# A nanobody against a Hymenobacter CBM-cenC domain-containing protein

The surface this nanobody covers is a stretch of beta strands and neighbouring loops, with exposed aromatic rings in the middle and charged side chains around them. It belongs to a CBM-cenC domain-containing protein from Hymenobacter, and the sequence used may be a single domain of it. All structures and binding effects here are a prediction model's estimates, and none has been measured.

Target sequence: MKPLSLFAAVAFVTTLGSCSKDSSANLPEGTVTYNNFENVQGWGGANEPSVTTERAHSGKYSVITKPELDFGYTYVNTLGQMTGGKPKKITVSGWAWVPDKDANAALVVDIKHSPANGSQVFYGLLEMGRNVKKFGDWQEVNKTFDLPDSIASGNLCKVYMWRGSSPRPVYLDDVSIKIEK

Starting nanobody: QVQLQESGGGLVQTGGSLRLSCKASGRTFSKYAMAWSRQAPGKQREFVASISSSGVDIYYSGSVKGRFTVSRDNAKETVYLQMNDLKPEDSAVYYCAALRSSYPTPYLKYYGYWGRGTQVTVSS

Backbone model:
């Protein structure tokens, strides 16, 4: 038995109308995860130093890479936990603040054989400095990758921000990961 | 600053094997990810293999996967490329490269230190 009409709370939801629908409720079909970095508990683990209040696209927080901090934002899960079928495509998107053309940090999709076997099955790169339309402002970036037929449900998928060779801070917010079958 | 020197190239018959070495000099080799690339006459330099500073994370190009093995010995400041089942298409100058990051990428443009290369020639 479920949910939830269970409640007067359900009635609250229906009476709130469209104004109660936040941006998270409008995520594209197939979205596996979304992170605006306001509730980072349970995400990414060891990359908490990359969470910053210096600027944000939404809310108060974003993530940063800079010369002394090469990695930020790390999503980790097996493909089988991310989706129920065999995926053909993965799309990563987010909002990037890139100060200039030389600050070319990246969002990386790195799929490994398994947690214990770091042999790569797939590697893809969204170079933020080459994909923003304007520097010094928040810009939406996205990239869709075609996955090889050799992927398997036990493969470990990592999505993370990497500084690359950028000599300056780059910020990322409102990251989403979407799987297509 | 790191200087890299490859060795172990030569002439070999189709189906044979070679082992390349790349000795690093300078400091902090153990903190760098390493890569092998190659360039045949008239072709662009292409990615062959990469290995993280710890040796755990490894990537191969599709053309060499299953035939080549990259490894490293941080105590000897050396990265290796074992090349088995060599084909004439593998003939090239092989270059070693280092990245100022512990984690590798197959994108060669990020590697800031390059060796002078060693010639591998595979005959029919």
């Amino acid at each position: 038995m479920k949910p939830l009409s269970l409640f007067a709370a359900v009635a609250f939801v229906t009476t709130l109308g469209s104004c109660s629908k936040d941006s998270s409720a409008n995520l594209p079909e197939g979205t596996v995860t979304y992170n605006n970095f306001e509730n980072v508990q349970g995400w990414g683990g060891a990359n908490e130093p990359s969470v910053t209040t210096e600027r944000a696209h939404s809310g108060k927080y974003s993530v940063i890479t800079k010369p002394e901090l090469d990695f930020g934002y790390t999503y980790v899960n097996t493909l089988g936990q991310m989706t129920g079928g065999k995926p053909k495509k993965i799309t990563v998107s987010g909002w990037a603040w890139v100060p200039d053309k030389d600050a070319n940090a990246a969002l990386v999709v790195d799929i490994k054989h398994s947690p214990a076997n770091g042999s790569q099955v797939f590697y893809g790169l969204l170079e933020m400095g080459r994909n923003v339309k304007k520097f010094g402002d928040w810009q939406e970036v996205n990239k869709t990758f075609d996955l090889p037929d050799s992927i398997a449900s036990g493969n470990l998928c990592k999505v993370y921000m990497w500084r690359g060779s950028s000599p300056r801070p780059v910020y990322l917010d409102d990251v989403s990961i979407k799987i297509e079958k | 600053q790191v200087q890299l020197q490859e060795s172990g190239g030569g002439l070999v018959q189709t189906g044979g094997s070679l082992r390349l070495s790349c000795k690093a000099s300078g400091r902090t080799f153990s903190k760098y990810a390493m890569a092998w690339s190659r360039q045949a006459p008239g072709k662009q330099r292409e990615f062959v293999a990469s290995i993280s500073s710890s040796g755990v994370d490894i990537y191969y190009s599709g053309s060499v996967k299953g035939r080549f093995t990259v490894s490293r010995d941080n105590a000897k400041e050396t990265v290796y490329l074992q090349m088995n089942d060599l084909k004439p298409e593998d003939s090239a100058v092989y270059y070693c490269a280092a990245l100022r990051s512990s984690y590798p990428t197959p994108y060669l443009k990020y590697y800031g230190y390059w060796g002078r290369g060693t010639q591998v020639t595979v005959s029919s």

Residues are numbered sequentially along each chain, without an antibody numbering scheme.

In the starting model, the binder's CDR3 lies across the target's Phe71, Tyr123, Leu125 and Trp162 and reaches its Glu127. CDR2 meets the target's Lys112, Gln120 and Tyr123. Each step mutates the best design so far and is compared with it.

## 1. Tyr59Arg, Tyr103Arg and Tyr110Arg

The model's output for Tyr59Arg, Tyr103Arg and Tyr110Arg together is severely impaired binding. In the starting binder, Tyr59 of CDR2 rests on the target's Gln120 and Tyr123. In CDR3, Tyr103 meets the target's Phe71, while Tyr110 covers its Leu125, Trp162 and Gly164 and hydrogen bonds to its Glu127.

The variant has no reliable placement. Trading three rings for flexible, charged chains probably removes much of the packing, though no single mutation can be blamed.

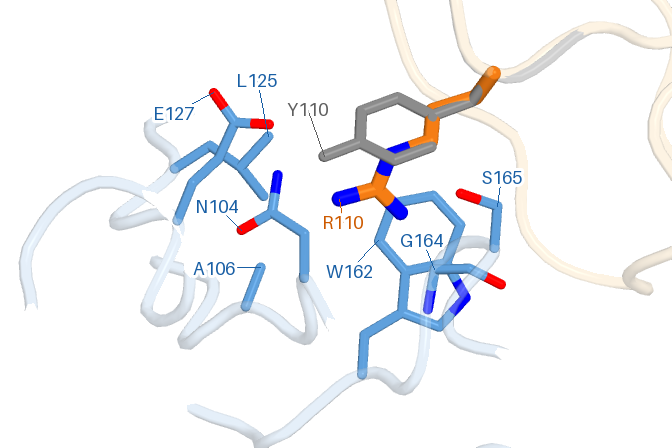
Tyr110Arg laid onto the earlier pose near the target's Leu125, Glu127 and Trp162, with the old side chain gray, the new one orange and target residues blue. Here and below, any dashes link polar atoms that lie close in one sampled model; the discussion ignores those that don't recur across predictions.

## 2. Leu99His

Think of Leu99His as a large downgrade to predicted binding. The binder's Leu99, early in CDR3, sits against the target's Trp162, and with histidine the model cannot settle on a complex. A polar, flat ring may be a poor substitute for leucine's nonpolar tip against the indole.

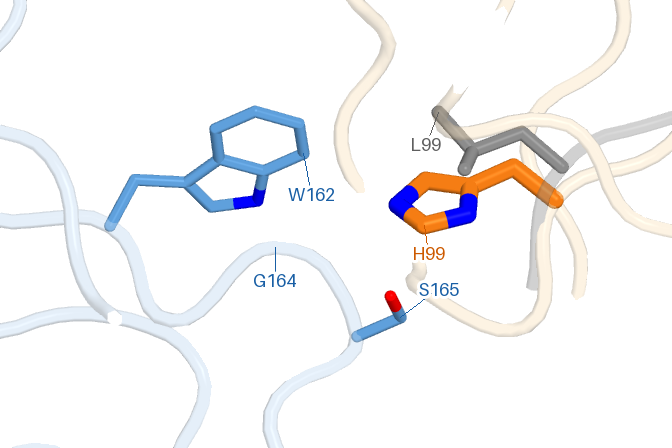
Leu99His beside the target's Trp162, Gly164 and Ser165.

## 3. Asp57Tyr, Thr105Asn and Tyr107Ile

For the variant with Asp57Tyr, Thr105Asn and Tyr107Ile, the modelled interface binds far worse. The binder's Asp57, in CDR2, forms a salt bridge with the target's Lys112. In CDR3, Thr105 hydrogen bonds to the target's Tyr123 and presses against both that ring and Trp162, while Tyr107 lies on the target's Tyr123 and Leu125.

No dependable arrangement emerges. A charge, a compact hydroxyl-bearing side chain and a ring all go at once, so their effects cannot be separated.

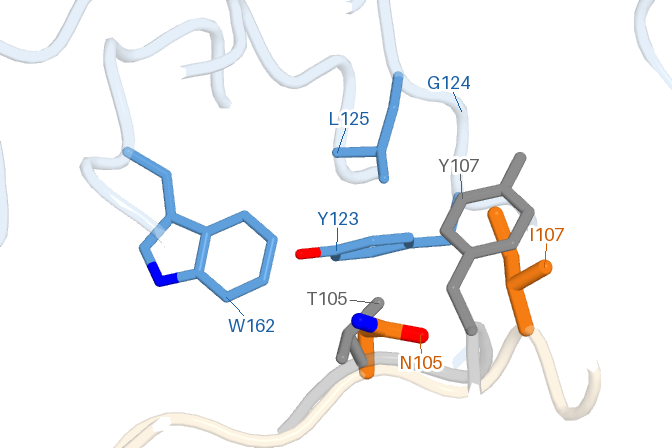
Tyr107Ile and Thr105Asn near the target's Tyr123, Leu125 and Trp162.

## 4. Ile58Ser

The prediction for Ile58Ser is essentially unaltered binding. This CDR2 residue makes a backbone-to-backbone hydrogen bond with the target's Gln120. Serine keeps it and adds another to the target's Gly118, without evident benefit. Main-chain contacts need no particular side chain, which probably explains the tolerance. The starting design remains the best so far.

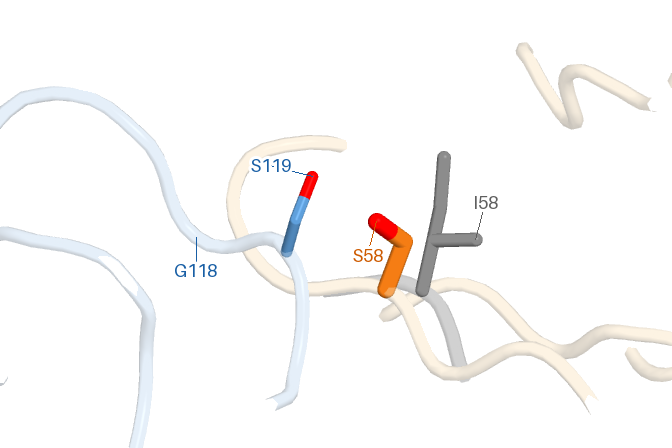
Ile58Ser next to the target's Gly118 and Ser119.

## 5. Tyr107Trp

Tyr107Trp counts as a major downgrade to computed binding. The binder's tyrosine lies on the target's Tyr123 and Leu125, whereas the tryptophan variant cannot be positioned with confidence. Aromatic character alone is apparently not enough, and the site may depend on tyrosine's size and outline.

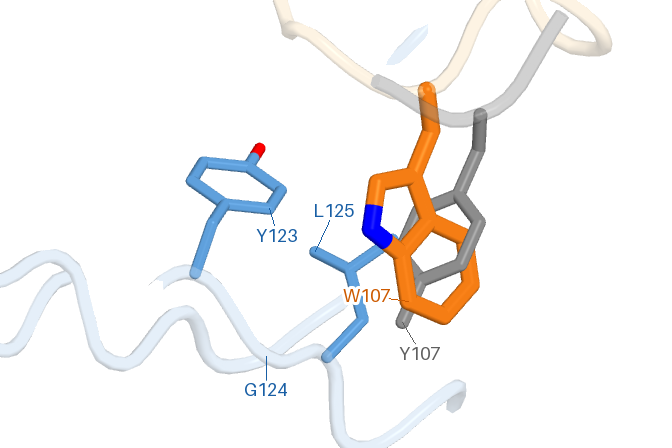
Tyr107Trp beside the target's Tyr123, Gly124 and Leu125.

## 6. Tyr110Leu

With Tyr110Leu, the interface is predicted to bind better. The binder's leucine leans on the target's Glu127 and Trp162, giving up tyrosine's hydrogen bond to Glu127 and its contacts with Leu125 and Gly164.

The pose shifts. The binder's Ser101 now hydrogen bonds to the backbone of the target's Gly164, and its Ser102 to the target's Asp70. Meanwhile the binder's Asp57 and Lys109 lose their salt bridges, and its Tyr59 leaves the target's Gln120. The gain may come from this reseating of CDR3 more than from leucine's own contacts. Leu110 is carried forward.

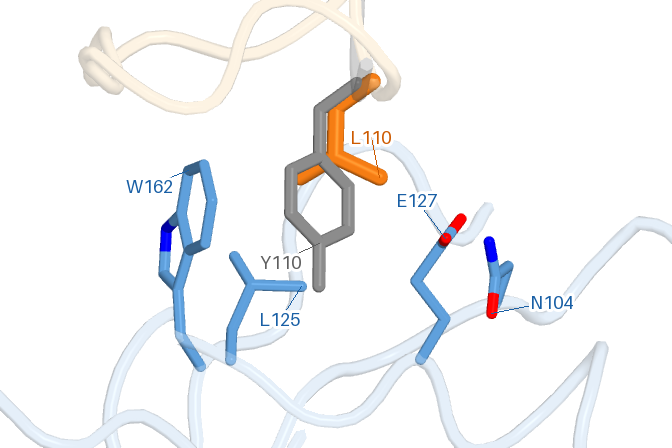
Tyr110Leu near the target's Leu125, Glu127 and Trp162, with the old binder laid onto the new pose.

## 7. Ser101Asn

The model returns sharply impaired binding for Ser101Asn. Asparagine at this CDR3 position keeps serine's hydrogen bond to the backbone of the target's Gly164, adds one to Asp70, and nestles against Trp162 and Gly164.

However, the binder's Ser102 loses its own bond to the target's Asp70, and its Leu110 comes off the target's Glu127. The longer side chain may gain contacts at its neighbours' expense in this pose, though that hardly explains so large a drop.

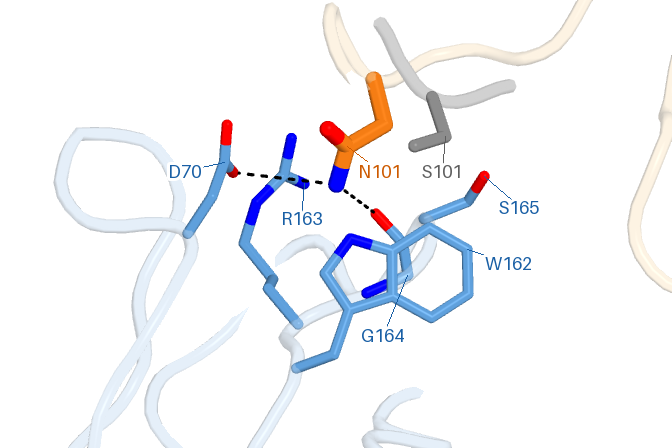
Ser101Asn among the target's Asp70, Trp162 and Gly164.

## 8. Leu99Ile

Read Leu99Ile as a steep downgrade to expected binding. The binder's Leu99 still rests on the target's Trp162 in the best design so far, but isoleucine yields no trustworthy complex. It is just as nonpolar and merely branches closer to the backbone. Together with the histidine result, this suggests that leucine's shape matters.

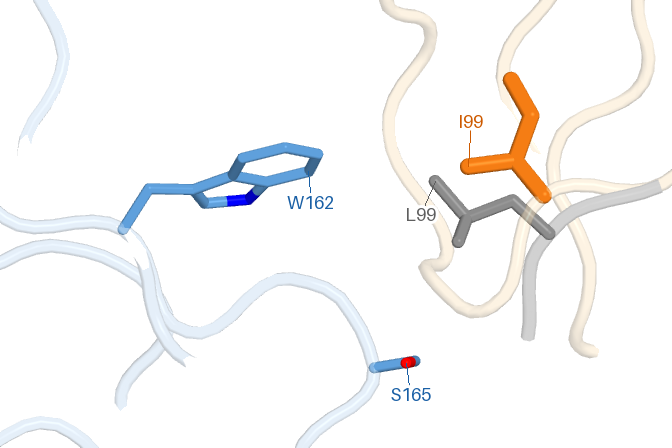
Leu99Ile laid onto the earlier pose by the target's Trp162 and Ser165.

## 9. Ser102Thr

For the Ser102Thr variant, the computed interface binds much worse. The binder's Ser102, in CDR3, hydrogen bonds to the target's Asp70. Threonine retains the hydroxyl, yet the variant's placement is uncertain. Its extra methyl may be awkward in the loop as it sits in the Leu110 design, but no contacts are available to confirm that.

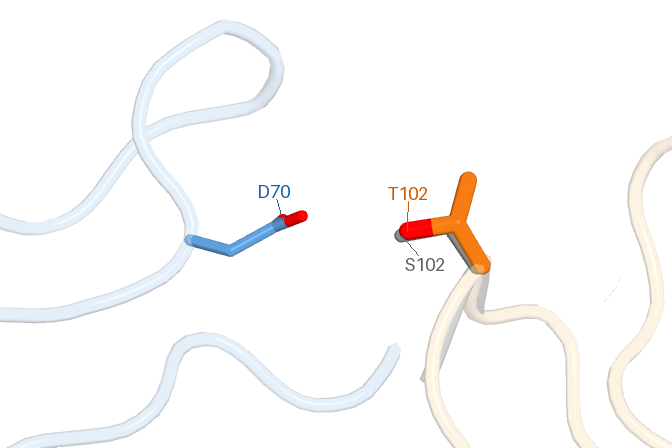
Ser102Thr laid onto the earlier pose beside the target's Asp70.

## 10. Tyr107Arg

The forecast for Tyr107Arg is heavily impaired binding. In the current pose, the binder's Tyr107 spans the target's Tyr123, Leu125 and Glu127 and hydrogen bonds to the glutamate. Arginine could in principle pair with that acid, but the model finds no convincing fit. As with tryptophan, the likely loss is the close match of tyrosine's ring to the strand beneath it.

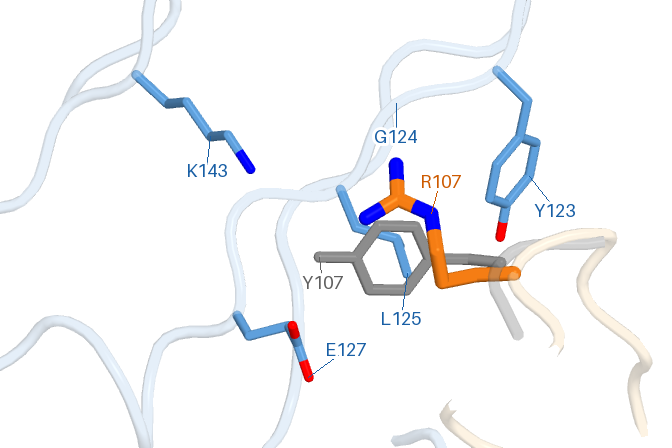
Tyr107Arg near the target's Tyr123, Leu125, Glu127 and Lys143.

## 11. Pro104Lys

Treat Pro104Lys as a large downgrade to modelled binding. The binder's Pro104 only grazes the target's Trp162, so direct contact does little to explain why the lysine variant has no well-defined pose. Proline restricts the backbone and may hold CDR3 in the shape its neighbours need.

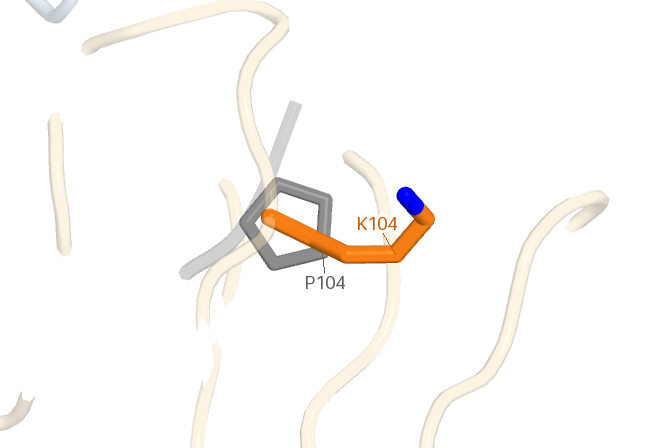
Pro104Lys laid onto the earlier pose, with no target residue close enough to be drawn.

## 12. Thr105Tyr

With Thr105Tyr, the interface is expected to bind far worse. The binder's threonine fits against the target's Tyr123 and Trp162 and hydrogen bonds to the former. With tyrosine, the model loses confidence in the complex. The space by the two target rings probably suits a small polar side chain and leaves little room for a third ring.

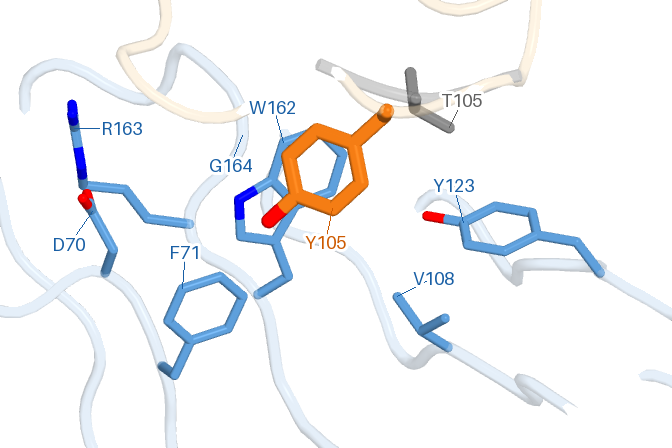
Thr105Tyr with the target's Phe71, Tyr123 and Trp162.

## 13. Ser101Asn, Ser102Thr and Leu110Tyr

The model's output for Ser101Asn, Ser102Thr and Leu110Tyr together is improved binding. The binder's Asn101 keeps the bond to the backbone of the target's Gly164, lies against Asp70 and Trp162, and hydrogen bonds to Trp162. Its Thr102 holds the target's Asp70 through both backbone and side chain. Its restored Tyr110 covers the target's Asn104, Leu125, Trp162 and Gly164 and again bonds to Glu127.

The pose shifts once more. The binder's Asp57 gains a salt bridge to the target's Lys158, and its Tyr59 touches and hydrogen bonds to the target's Asp110.

Asn101 and Thr102 each fared badly alone alongside Leu110, so their value appears to depend on each other, on Tyr110, or on both. All three mutations are carried forward as a set.

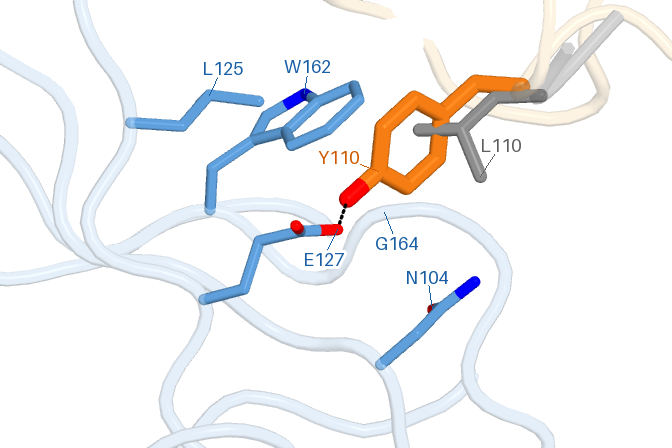
Leu110Tyr near the target's Asn104, Leu125, Glu127 and Trp162, with the old binder laid onto the new pose.

## 14. Tyr103Ala

Think of Tyr103Ala as an upgrade to predicted binding. The binder's Tyr103 contacts the target's Phe71, Tyr160 and Trp162, with a backbone hydrogen bond to Trp162. Alanine retains only the Phe71 contact.

Elsewhere, the binder's Leu99 gains contact with the target's Ser165. Its Asp57 loses the bridge to the target's Lys158, and its Tyr59 loses a hydrogen bond to the target's Tyr160. These mostly lost contacts do not explain the gain, though removing a bulky ring may let the loop settle with less strain. Ala103 joins the best design so far.

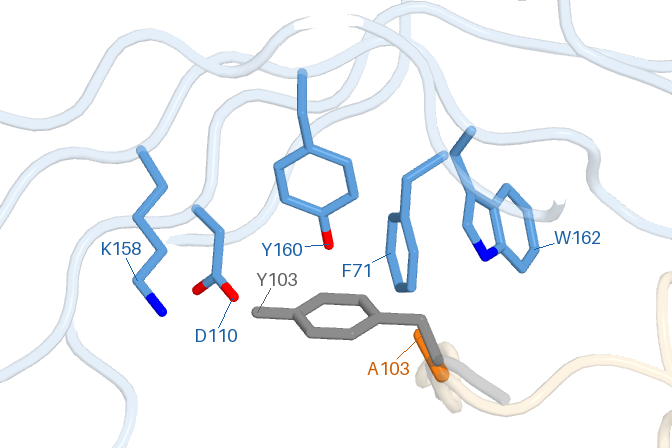
Tyr103Ala near the target's Phe71, Tyr160 and Trp162.

## 15. Tyr59Lys, Asn101Leu and Lys109Tyr

For the variant with Tyr59Lys, Asn101Leu and Lys109Tyr, the predicted interface binds much worse. The binder's Tyr59 bonds to the target's Asp110 and lies against that residue, Gln120 and Tyr123. Its Asn101 hydrogen bonds to the target's Trp162 and Gly164, which a leucine side chain cannot do. Its Lys109, in CDR3, pairs with the target's Glu127, though close to the like-charged Arg130.

The variant has no credible placement. Any relief of that repulsion is presumably outweighed, but the individual effects are unknown.

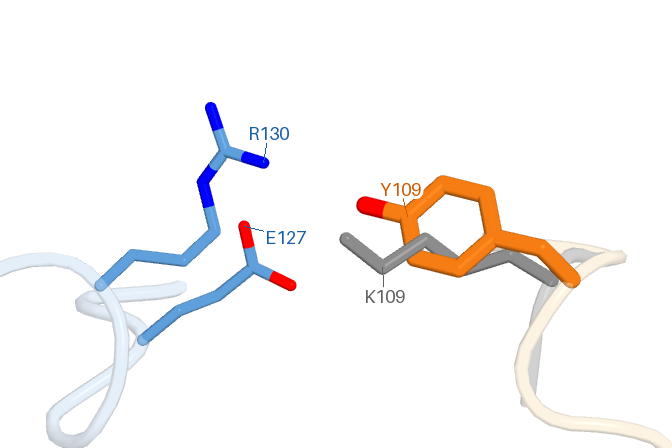
Lys109Tyr laid onto the earlier pose by the target's Glu127 and Arg130.

## 16. Thr105Pro

The computed result for Thr105Pro is greatly impaired binding. The binder's threonine still bonds to the target's Tyr123 and touches both it and Trp162, while the proline variant's position is unresolved. Proline is compact, but it has no hydroxyl and constrains the backbone just before the binder's Pro106. With the tyrosine result, this suggests that the site needs both small size and threonine's hydrogen bonding.

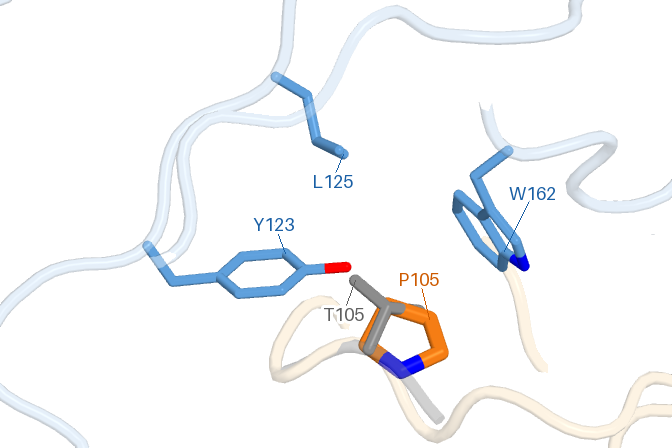
Thr105Pro beside the target's Tyr123, Leu125 and Trp162.

## 17. Asp57Gly

Asp57Gly amounts to a major downgrade to modelled binding. The binder's Asp57 pairs with the target's Lys112 in the best design so far, and glycine keeps no consistent contact. The binder's Tyr59, Leu99 and Tyr110 also lose touch with the target's Tyr123, Ser165 and Asn104, respectively.

The charge pair may help anchor this pose. Step 6 improved while losing it, however, so glycine's added flexibility in CDR2 could also contribute.

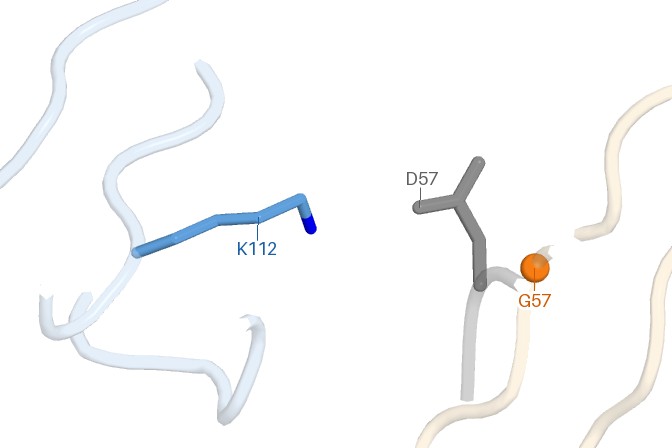
Asp57Gly beside the target's Lys112.

## The final design and what the target wants

The best design overall comes from step 14 and differs from the start by Ser101Asn, Ser102Thr and Tyr103Ala. It is predicted to bind far better than the starting nanobody, with a confidently modelled interface.

Final nanobody: QVQLQESGGGLVQTGGSLRLSCKASGRTFSKYAMAWSRQAPGKQREFVASISSSGVDIYYSGSVKGRFTVSRDNAKETVYLQMNDLKPEDSAVYYCAALRNTAPTPYLKYYGYWGRGTQVTVSS

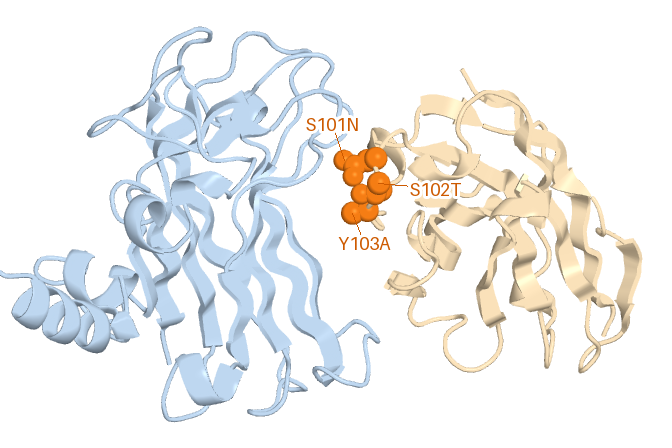
The whole final complex, with the target pale blue, the binder pale orange and the side chains that differ from the start as orange spheres.

The predictions favor a closely fitted CDR3 over the target's Tyr123, Leu125 and Trp162. On the binder, that means leucine at 99, a small hydroxyl-bearing threonine at 105 and tyrosine at 107, with Pro106 against the target's Tyr123 and Pro104 probably shaping the loop.

At the target's Asp70 and Gly164, they favor hydrogen bonding from the binder's Asn101 and Thr102, taken together with Tyr110, which reaches the target's Glu127. Leucine at 110 is favored when serines occupy 101 and 102. At the binder's position 103, by the target's Phe71, a small alanine does better than tyrosine.

At the edges, the models support keeping the binder's Asp57 opposite the target's Lys112. The binder's Tyr59 and Lys109, facing the target's Asp110 and Glu127, are sensible to retain, although neither was changed alone. Binder position 58 contacts through its backbone and accepts serine.

The predictions argue against replacing interface tyrosines with positive charges, adding bulk or proline at 105, and stripping the side chain from 57. Even conservative swaps at 99 and 107 are disfavored, as is adding Asn101 or Thr102 singly to a Leu110 binder.